# Antibody Fv variants against a Chitinophagaceae MarR regulator

The binder covered a surface of helices, strands and connecting loops on a MarR family winged helix-turn-helix transcriptional regulator from Chitinophagaceae. All structures and binding changes described here were computed by a model that assessed predicted interfaces, and none was measured.

Target sequence: MIPSKEFEHIRNTLDAITSLRSAMRQFISKKIKEGNYDITYEMMQLLLVLWRGHEVNQQEIANLLIKNKASITPLIDNLSKRKLVVRTEDPSDRRNKIIALTKAGREYMEAFSPVLDDFFHRIETGVTMAELEMVSEVLMKMRRNLVS

Starting Fv: VH: EVQLVESGGGLVQPGGSLRLSCAASGFTFSNYAMNWVRQAPGKGLEWVGEIRTPFFDYTTHYAESVKGRFTISRDDSKNSLYLQMNSLKTEDTAVYYCARLPNGGWLFGDPTRKTSPWGQGTTVTVSS VL: DIVMTQTPLSLSVTPGQPASISCKSSQSFHPDIEGPFLNWVLQKPGQSPQRLIYEASKRSSGVPDRFSGSGSGTDFTLKISRVEAEDVGVYYCMQLRRRKTFGQGTKLEIK

Predicted structure:
Amino acid sequence: MIPSKEFEHIRNTLDAITSLRSAMRQFISKKIKEGNYDITYEMMQLLLVLWRGHEVNQQEIANLLIKNKASITPLIDNLSKRKLVVRTEDPSDRRNKIIALTKAGREYMEAFSPVLDDFFHRIETGVTMAELEMVSEVLMKMRRNLVS
Amino acid sequence: EVQLVESGGGLVQPGGSLRLSCAASGFTFSNYAMNWVRQAPGKGLEWVGEIRTPFFDYTTHYAESVKGRFTISRDDSKNSLYLQMNSLKTEDTAVYYCARLPNGGWLFGDPTRKTSPWGQGTTVTVSS
Amino acid sequence: DIVMTQTPLSLSVTPGQPASISCKSSQSFHPDIEGPFLNWVLQKPGQSPQRLIYEASKRSSGVPDRFSGSGSGTDFTLKISRVEAEDVGVYYCMQLRRRKTFGQGTKLEIK
Repeated sequence: MIPSKEFEHIRNTLDAITSLRSAMRQFISKKIKEGNYDITYEMMQLLLVLWRGHEVNQQEIANLLIKNKASITPLIDNLSKRKLVVRTEDPSDRRNKIIALTKAGREYMEAFSPVLDDFFHRIETGVTMAELEMVSEVLMKMRRNLVS
Repeated sequence: EVQLVESGGGLVQPGGSLRLSCAASGFTFSNYAMNWVRQAPGKGLEWVGEIRTPFFDYTTHYAESVKGRFTISRDDSKNSLYLQMNSLKTEDTAVYYCARLPNGGWLFGDPTRKTSPWGQGTTVTVSS
Repeated sequence: DIVMTQTPLSLSVTPGQPASISCKSSQSFHPDIEGPFLNWVLQKPGQSPQRLIYEASKRSSGVPDRFSGSGSGTDFTLKISRVEAEDVGVYYCMQLRRRKTFGQGTKLEIK
């Protein structure tokens, strides 16, 4: 079946999104290895979620990382063994375990921040603020179309 | 650059209702949890509540003093935050600020955490 | 909810002298995570609040280095090494757990 020209632009857009995600993963994974951070890409993603000051439970982490809850538990266990995260009780709901960075975890992420600065500098090269604003708006609209 | 502008304040009688708005610009509004904070005349700051991003299904949290009477909502297509206030009491008299407080964002939110903008406030007076 | 208690509630300082404000929480933050949940906010006369310190000890952009924050557990401190006339206003500590709360505020005045 010859691809329809009717969907050519959206297909190209979806392929570009996929290619960008792959490039981002490869860049960060390479930097993790080069810097001897001794964690996986998935563990770094979890640390990034927590570094933004979020108090999140395991289900919220699963949603943010687009993973099931069962696949998040080993990541949290591994990071906890490294003393980078801790499980704590929610003061307003003792049944709800909250995941947070430790002081060591925040220091780890601060040491990683030059890598993120380099990543942001490279990825935005030749991209205007207006283009970023438009792309963000369009991507969120496409997301809404699929989840509503 | 980043701006938050509140509006909709005014005089209202006890038991009445009022809706506040906050117009946001200079950042990708849908990536951030948003908050309302109030300050009664001559008093300190009191957090009113928050609304989270669409990733968290717009989950809301409220201070106990307003729970059940106030509703926070947002329209990301209009970069707007709202506060619906019902069953108003004289103790709700305050300047109401919208604020971007650190507790939201996606994987790549502001990594420096150097900014936490507040609006200029809008005044609500609840009296007979 | 976590109660934040500030001392003193009012502080009168000769220009050029140091000032120190204490903030105590009703619950210990986990000793390994206390930083990210504690901010200091200044409200100058007639102005909107502005964040000074985040993560207990980090200065916000544009905040002079005479301001410093410290502390852990339940006890946090904001210090101003040399008070200037522009520093007048009300200082609040703020905890950022899910239900956010402010201290009562400390009014800083010039003698």

Binder residues carry the prefix H: (heavy chain) or L: (light chain), while unprefixed residues, such as the histidine H54, belong to the target. In slash-joined mutations, one prefix covers the group. Numbering is sequential along each chain and follows no antibody scheme. The parent is the best design at the time of each trial.

## 1. H:F108R

The H:F108R change was predicted to help binding greatly. This CDR-H3 phenylalanine had rested against the hydrophobic M24, F119 and F120, whereas arginine formed a salt bridge with D117. The pose shifted, bringing H:F55 and H:F56 against R52 and breaking the salt bridge between L:K58 and E110. Pairing with the acidic side chain probably drove the gain, though the rearrangement may have contributed. The variant became the parent.

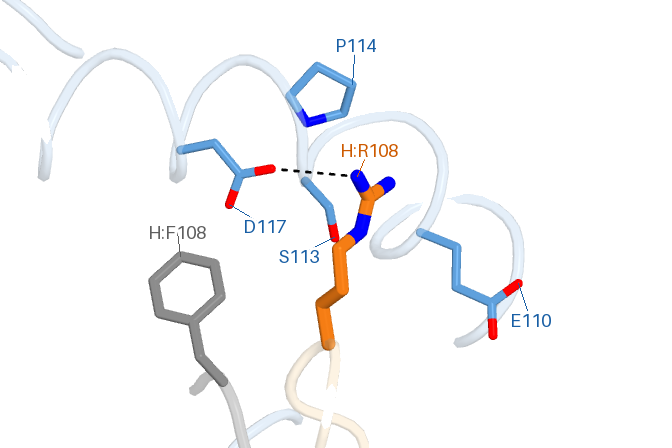
H:F108R with the old binder laid onto the new pose, showing the old side chain in gray, the new in orange, and target residues E110, S113, P114 and D117 in blue. These views use one predicted model apiece and draw its polar contacts as dashes; only those that persist from model to model count as bonds in the text.

## 2. H:G104V and L:D32G/R98Q

The variant carrying H:G104V and L:D32G/R98Q was compared with the parent, and its predicted binding was worse. In CDR-L3, L:Q98 kept the backbone hydrogen bond to E55 and the contact with I98, but lacked the charge for arginine's salt bridge with E60. In CDR-L1, L:G32 retained the backbone bond to K103 but lost contact with T102. H:V104 in CDR-H3, like the glycine, only grazed the target. The lost salt bridge was a plausible cause, but no mutation was tested alone. The parent stayed.

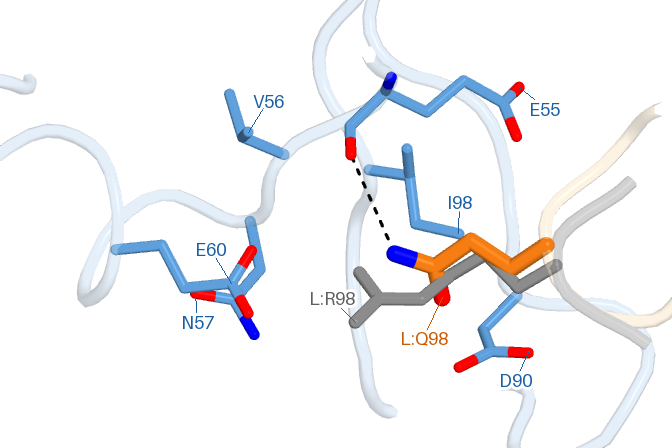
L:R98Q with target residues E55, V56, N57, E60, D90 and I98.

## 3. H:W106F

Our model suggested that H:W106F had little effect on recognition of the target. Phenylalanine preserved this CDR-H3 residue's backbone hydrogen bond with W51 and its packing against W51 and R106, and also reached L101. A smaller aromatic ring apparently sufficed in this parent. The mutation was not kept.

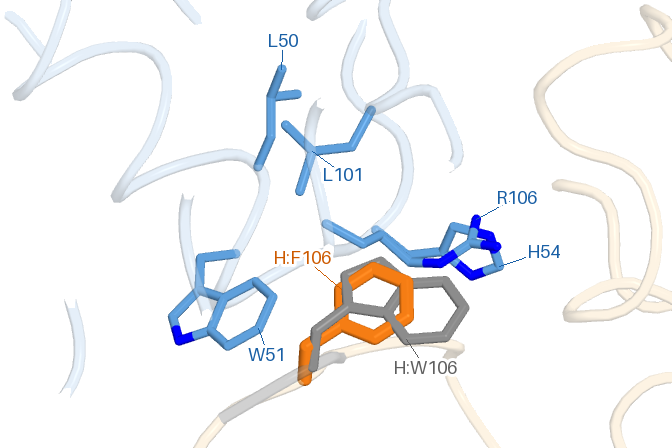
H:W106F with target residues L50, W51, H54, L101 and R106.

## 4. H:P54M and L:P36Y

Once H:P54M and L:P36Y were in the sequence, predicted affinity was higher. In CDR-H2, proline had touched M140, and the longer methionine reached R143 as well. In CDR-L1, tyrosine kept proline's contact with H54, added a hydrogen bond to it and lay against R106. Meanwhile, the backbone bond with W51 passed from H:W106 to H:G105. Both larger side chains may have helped by covering more surface, but their contributions could not be separated. Both were carried forward.

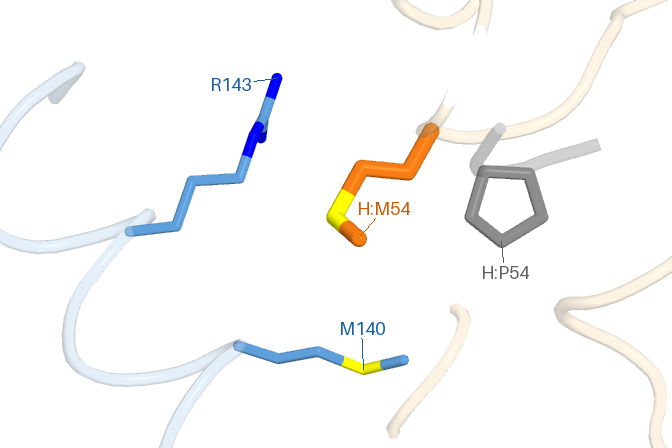
H:P54M with target residues M140 and R143.

## 5. H:F55K/R113F

Modelled binding under H:F55K/R113F was impaired. H:F55 in CDR-H2 had nestled against V49, R52 and L64, and lysine kept only R52. H:R113 in CDR-H3 had merely brushed W51, and phenylalanine found no lasting contact there. The lysine was the likelier cause, since it gave up hydrophobic packing and put a positive charge beside an arginine, but it was not tested alone. Neither mutation was retained.

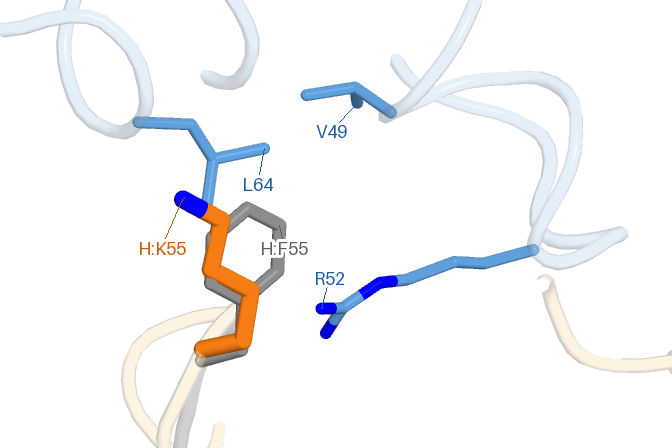
H:F55K with target residues V49, R52 and L64.

## 6. L:D32L

The computed verdict on L:D32L was improved binding. Leucine maintained aspartate's contact with T102 and backbone hydrogen bond with K103, and extended to V86. Aspartate, glycine and leucine all made that backbone bond, so the advantage probably came from setting a nonpolar side chain against the valine. Elsewhere, H:F56 gained contact with V56. This variant became the parent.

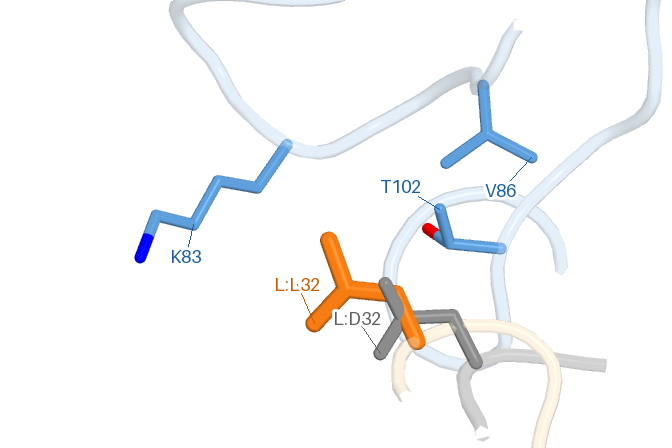
L:D32L with target residues K83, V86 and T102.

## 7. H:G104S

The H:G104S change was roughly neutral for predicted binding. Glycine had made glancing contact with W51, R52 and H54, and serine only skimmed H54. New packing of H:N103 against H54 and H:W106 against W51 may have offset the loss of the backbone bond between H:G105 and W51. The parent was unchanged.

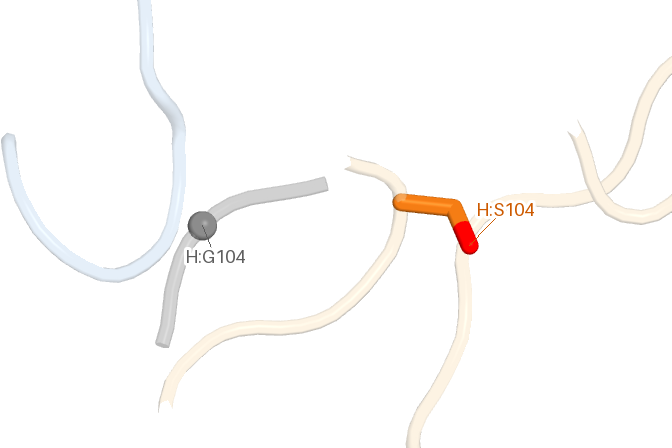
H:G104S with the old binder laid onto the new pose and no target residue near enough to draw.

## 8. H:N103E/R113Y

The H:N103E/R113Y variant was assessed against the parent, and its predicted binding was about equivalent. In CDR-H3, H:E103 stayed on the fringe of R52 and H54, much as asparagine had. H:R113 formed a salt bridge with E110 in this parent, whereas tyrosine had no stable partner. That bridge seemed to contribute little, unless the other mutation compensated. The pair was not adopted.

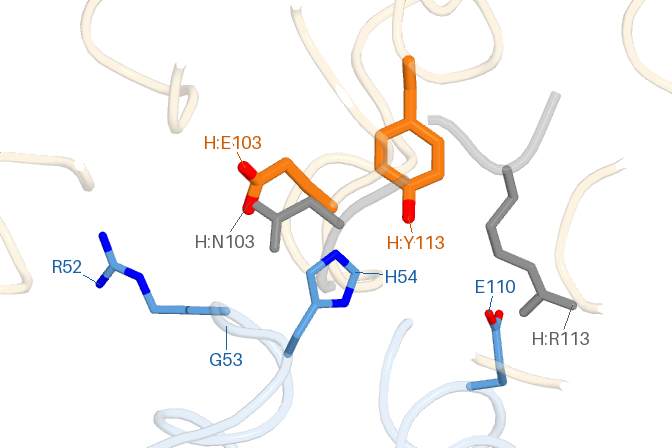
H:N103E/R113Y with target residues R52, G53, H54 and E110.

## 9. H:R113Q

Our model suggested that H:R113Q left recognition of the target about the same. Glutamine lost the salt bridge with E110 and made no persistent contact, while L:R98 gained a bridge to D90. Together with trial 8, this implied that the E110 pairing was dispensable, as exposed salt bridges often are. The parent was kept.

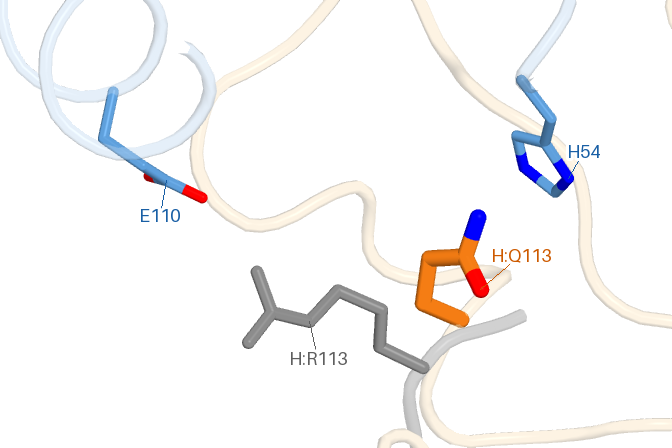
H:R113Q with target residues H54 and E110.

## 10. H:G104S/R113Y/T115E

With H:G104S/R113Y/T115E in the sequence, affinity was expected to be higher. H:S104 now hydrogen-bonded to the backbone of W51, and nearby H:W106 settled against L48, W51 and L116. H:Y113 again gave up the E110 bridge, and neither H:T115 nor its glutamate replacement held on to the target.

The serine had been neutral alone and the tyrosine neutral alongside H:N103E, while H:T115E was never tried separately. The combination may have reshaped CDR-H3 for a closer fit, but no individual mutation could be credited. All three entered the parent.

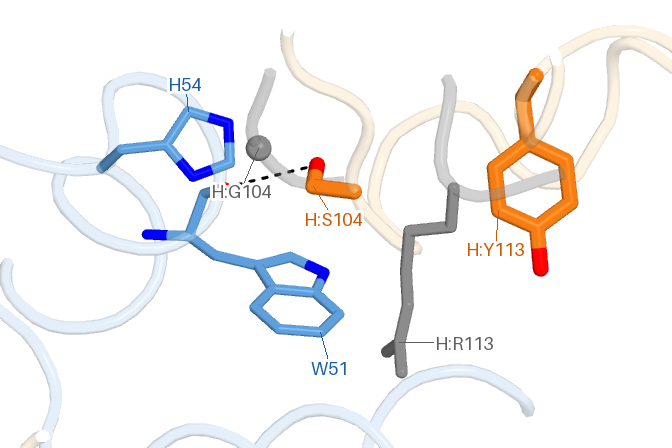
H:G104S/R113Y with target residues W51 and H54, the old binder laid onto the new pose.

## 11. H:F56L/Y58L

Predicted binding under H:F56L/Y58L was severely impaired. The ring of H:F56 in CDR-H2 had covered R52, G53, V56 and L64, whereas leucine scarcely reached G53 and L64. H:Y58 had only a faint contact with M140, which leucine lost. Hydrophobicity without a broad ring seemed insufficient at H:56, although the tyrosine might also have supported the loop. The parent stood.

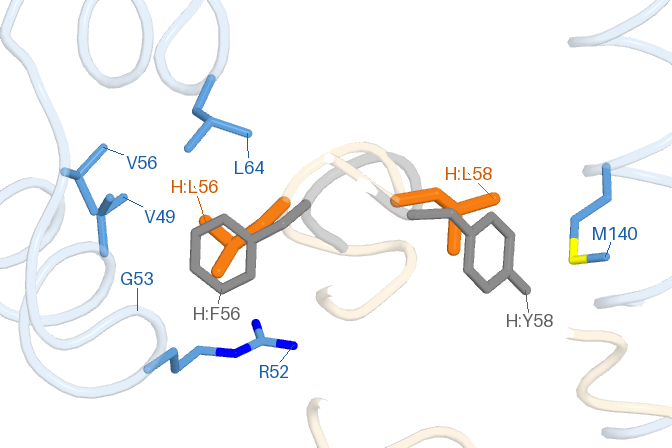
H:F56L/Y58L with target residues V49, R52, G53, V56, L64 and M140.

## 12. H:F55S and L:R97E

The model's verdict on H:F55S with L:R97E was greatly reduced binding. The variant could not be placed reliably on the target, so its contacts were unknown. In the parent, H:F55 lay against V49, R52 and L64, while L:R97 in CDR-L3 formed a salt bridge with E55 and hydrogen bonds to T88 and the E89 backbone. Serine presumably removed the packing, and glutamate may have been repelled by the acidic surroundings. Either could have caused the drop, and neither was kept.

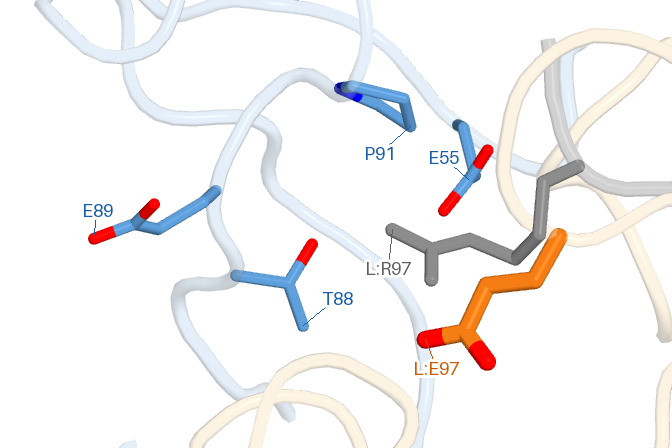
L:R97E with target residues E55, T88, E89 and P91, the variant laid onto the parent's pose.

## 13. L:Y36F

The L:Y36F change was computed to be about neutral for binding. Removing the hydroxyl eliminated the hydrogen bond to H54, but the ring still lay against H54 and R106. Whatever the tyrosine contributed therefore probably came from its ring. The parent retained tyrosine.

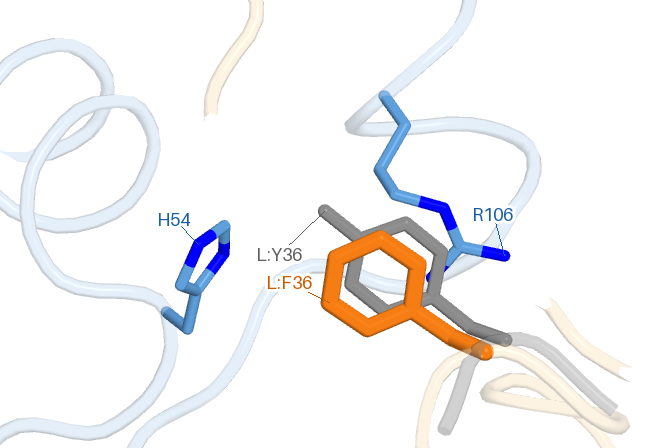
L:Y36F with target residues H54 and R106.

## 14. L:R99Q

The L:R99Q variant was set against the parent, and its modelled binding was judged similar. This CDR-L3 arginine had leaned on S92, and glutamine made no consistent contact. With no salt bridge to the target at stake, there was apparently little to lose. The mutation was not carried forward.

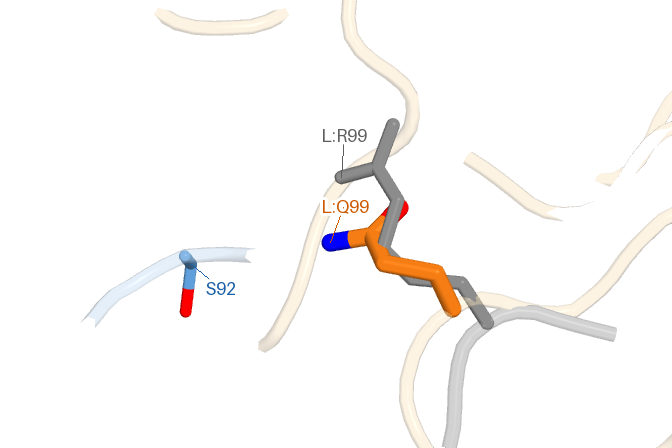
L:R99Q with target residue S92.

## The resulting design

The best design came from trial 10 and carried H:P54M/G104S/F108R/R113Y/T115E and L:D32L/P36Y. Its predicted binding was far better than that of the starting Fv, and its interface was modelled with confidence.

Final Fv: VH: EVQLVESGGGLVQPGGSLRLSCAASGFTFSNYAMNWVRQAPGKGLEWVGEIRTMFFDYTTHYAESVKGRFTISRDDSKNSLYLQMNSLKTEDTAVYYCARLPNSGWLRGDPTYKESPWGQGTTVTVSS VL: DIVMTQTPLSLSVTPGQPASISCKSSQSFHPLIEGYFLNWVLQKPGQSPQRLIYEASKRSSGVPDRFSGSGSGTDFTLKISRVEAEDVGVYYCMQLRRRKTFGQGTKLEIK

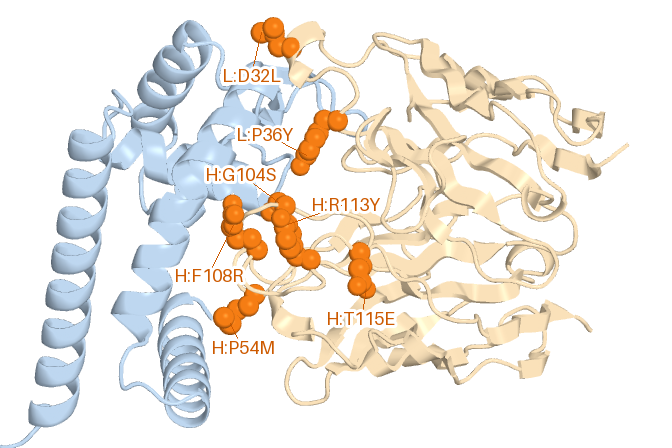
The whole final complex, with the target in pale blue, the binder in pale orange and side chains that differ from the start as orange spheres.

## What the target wanted from a binder

The predictions favored arginines facing the target's acidic residues. The clearest case was H:R108 at D117, where arginine far outperformed phenylalanine. L:R97 at E55 and L:R98 at E60 fitted the same pattern, though they were changed only in combinations. H:R52 also paired with E60 but was never varied.

They also favored aromatic rings at H:55 and H:56 over the patch formed by V49, R52, V56 and L64, and a nonpolar side chain at L:32 beside V86. Methionine at H:54 with an aromatic ring at L:36 was favored as a pair, and serine at H:104 only together with H:R113Y/T115E. H:106 accepted either tryptophan or phenylalanine when tested, while the L:Y36 hydroxyl and the arginines at H:113 and L:99 appeared dispensable.

On these predictions, the changes to avoid were replacing the CDR-H2 rings with small, charged or aliphatic side chains, reversing the charge at L:97 and removing it at L:98, with the caveat that each was tested alongside other mutations.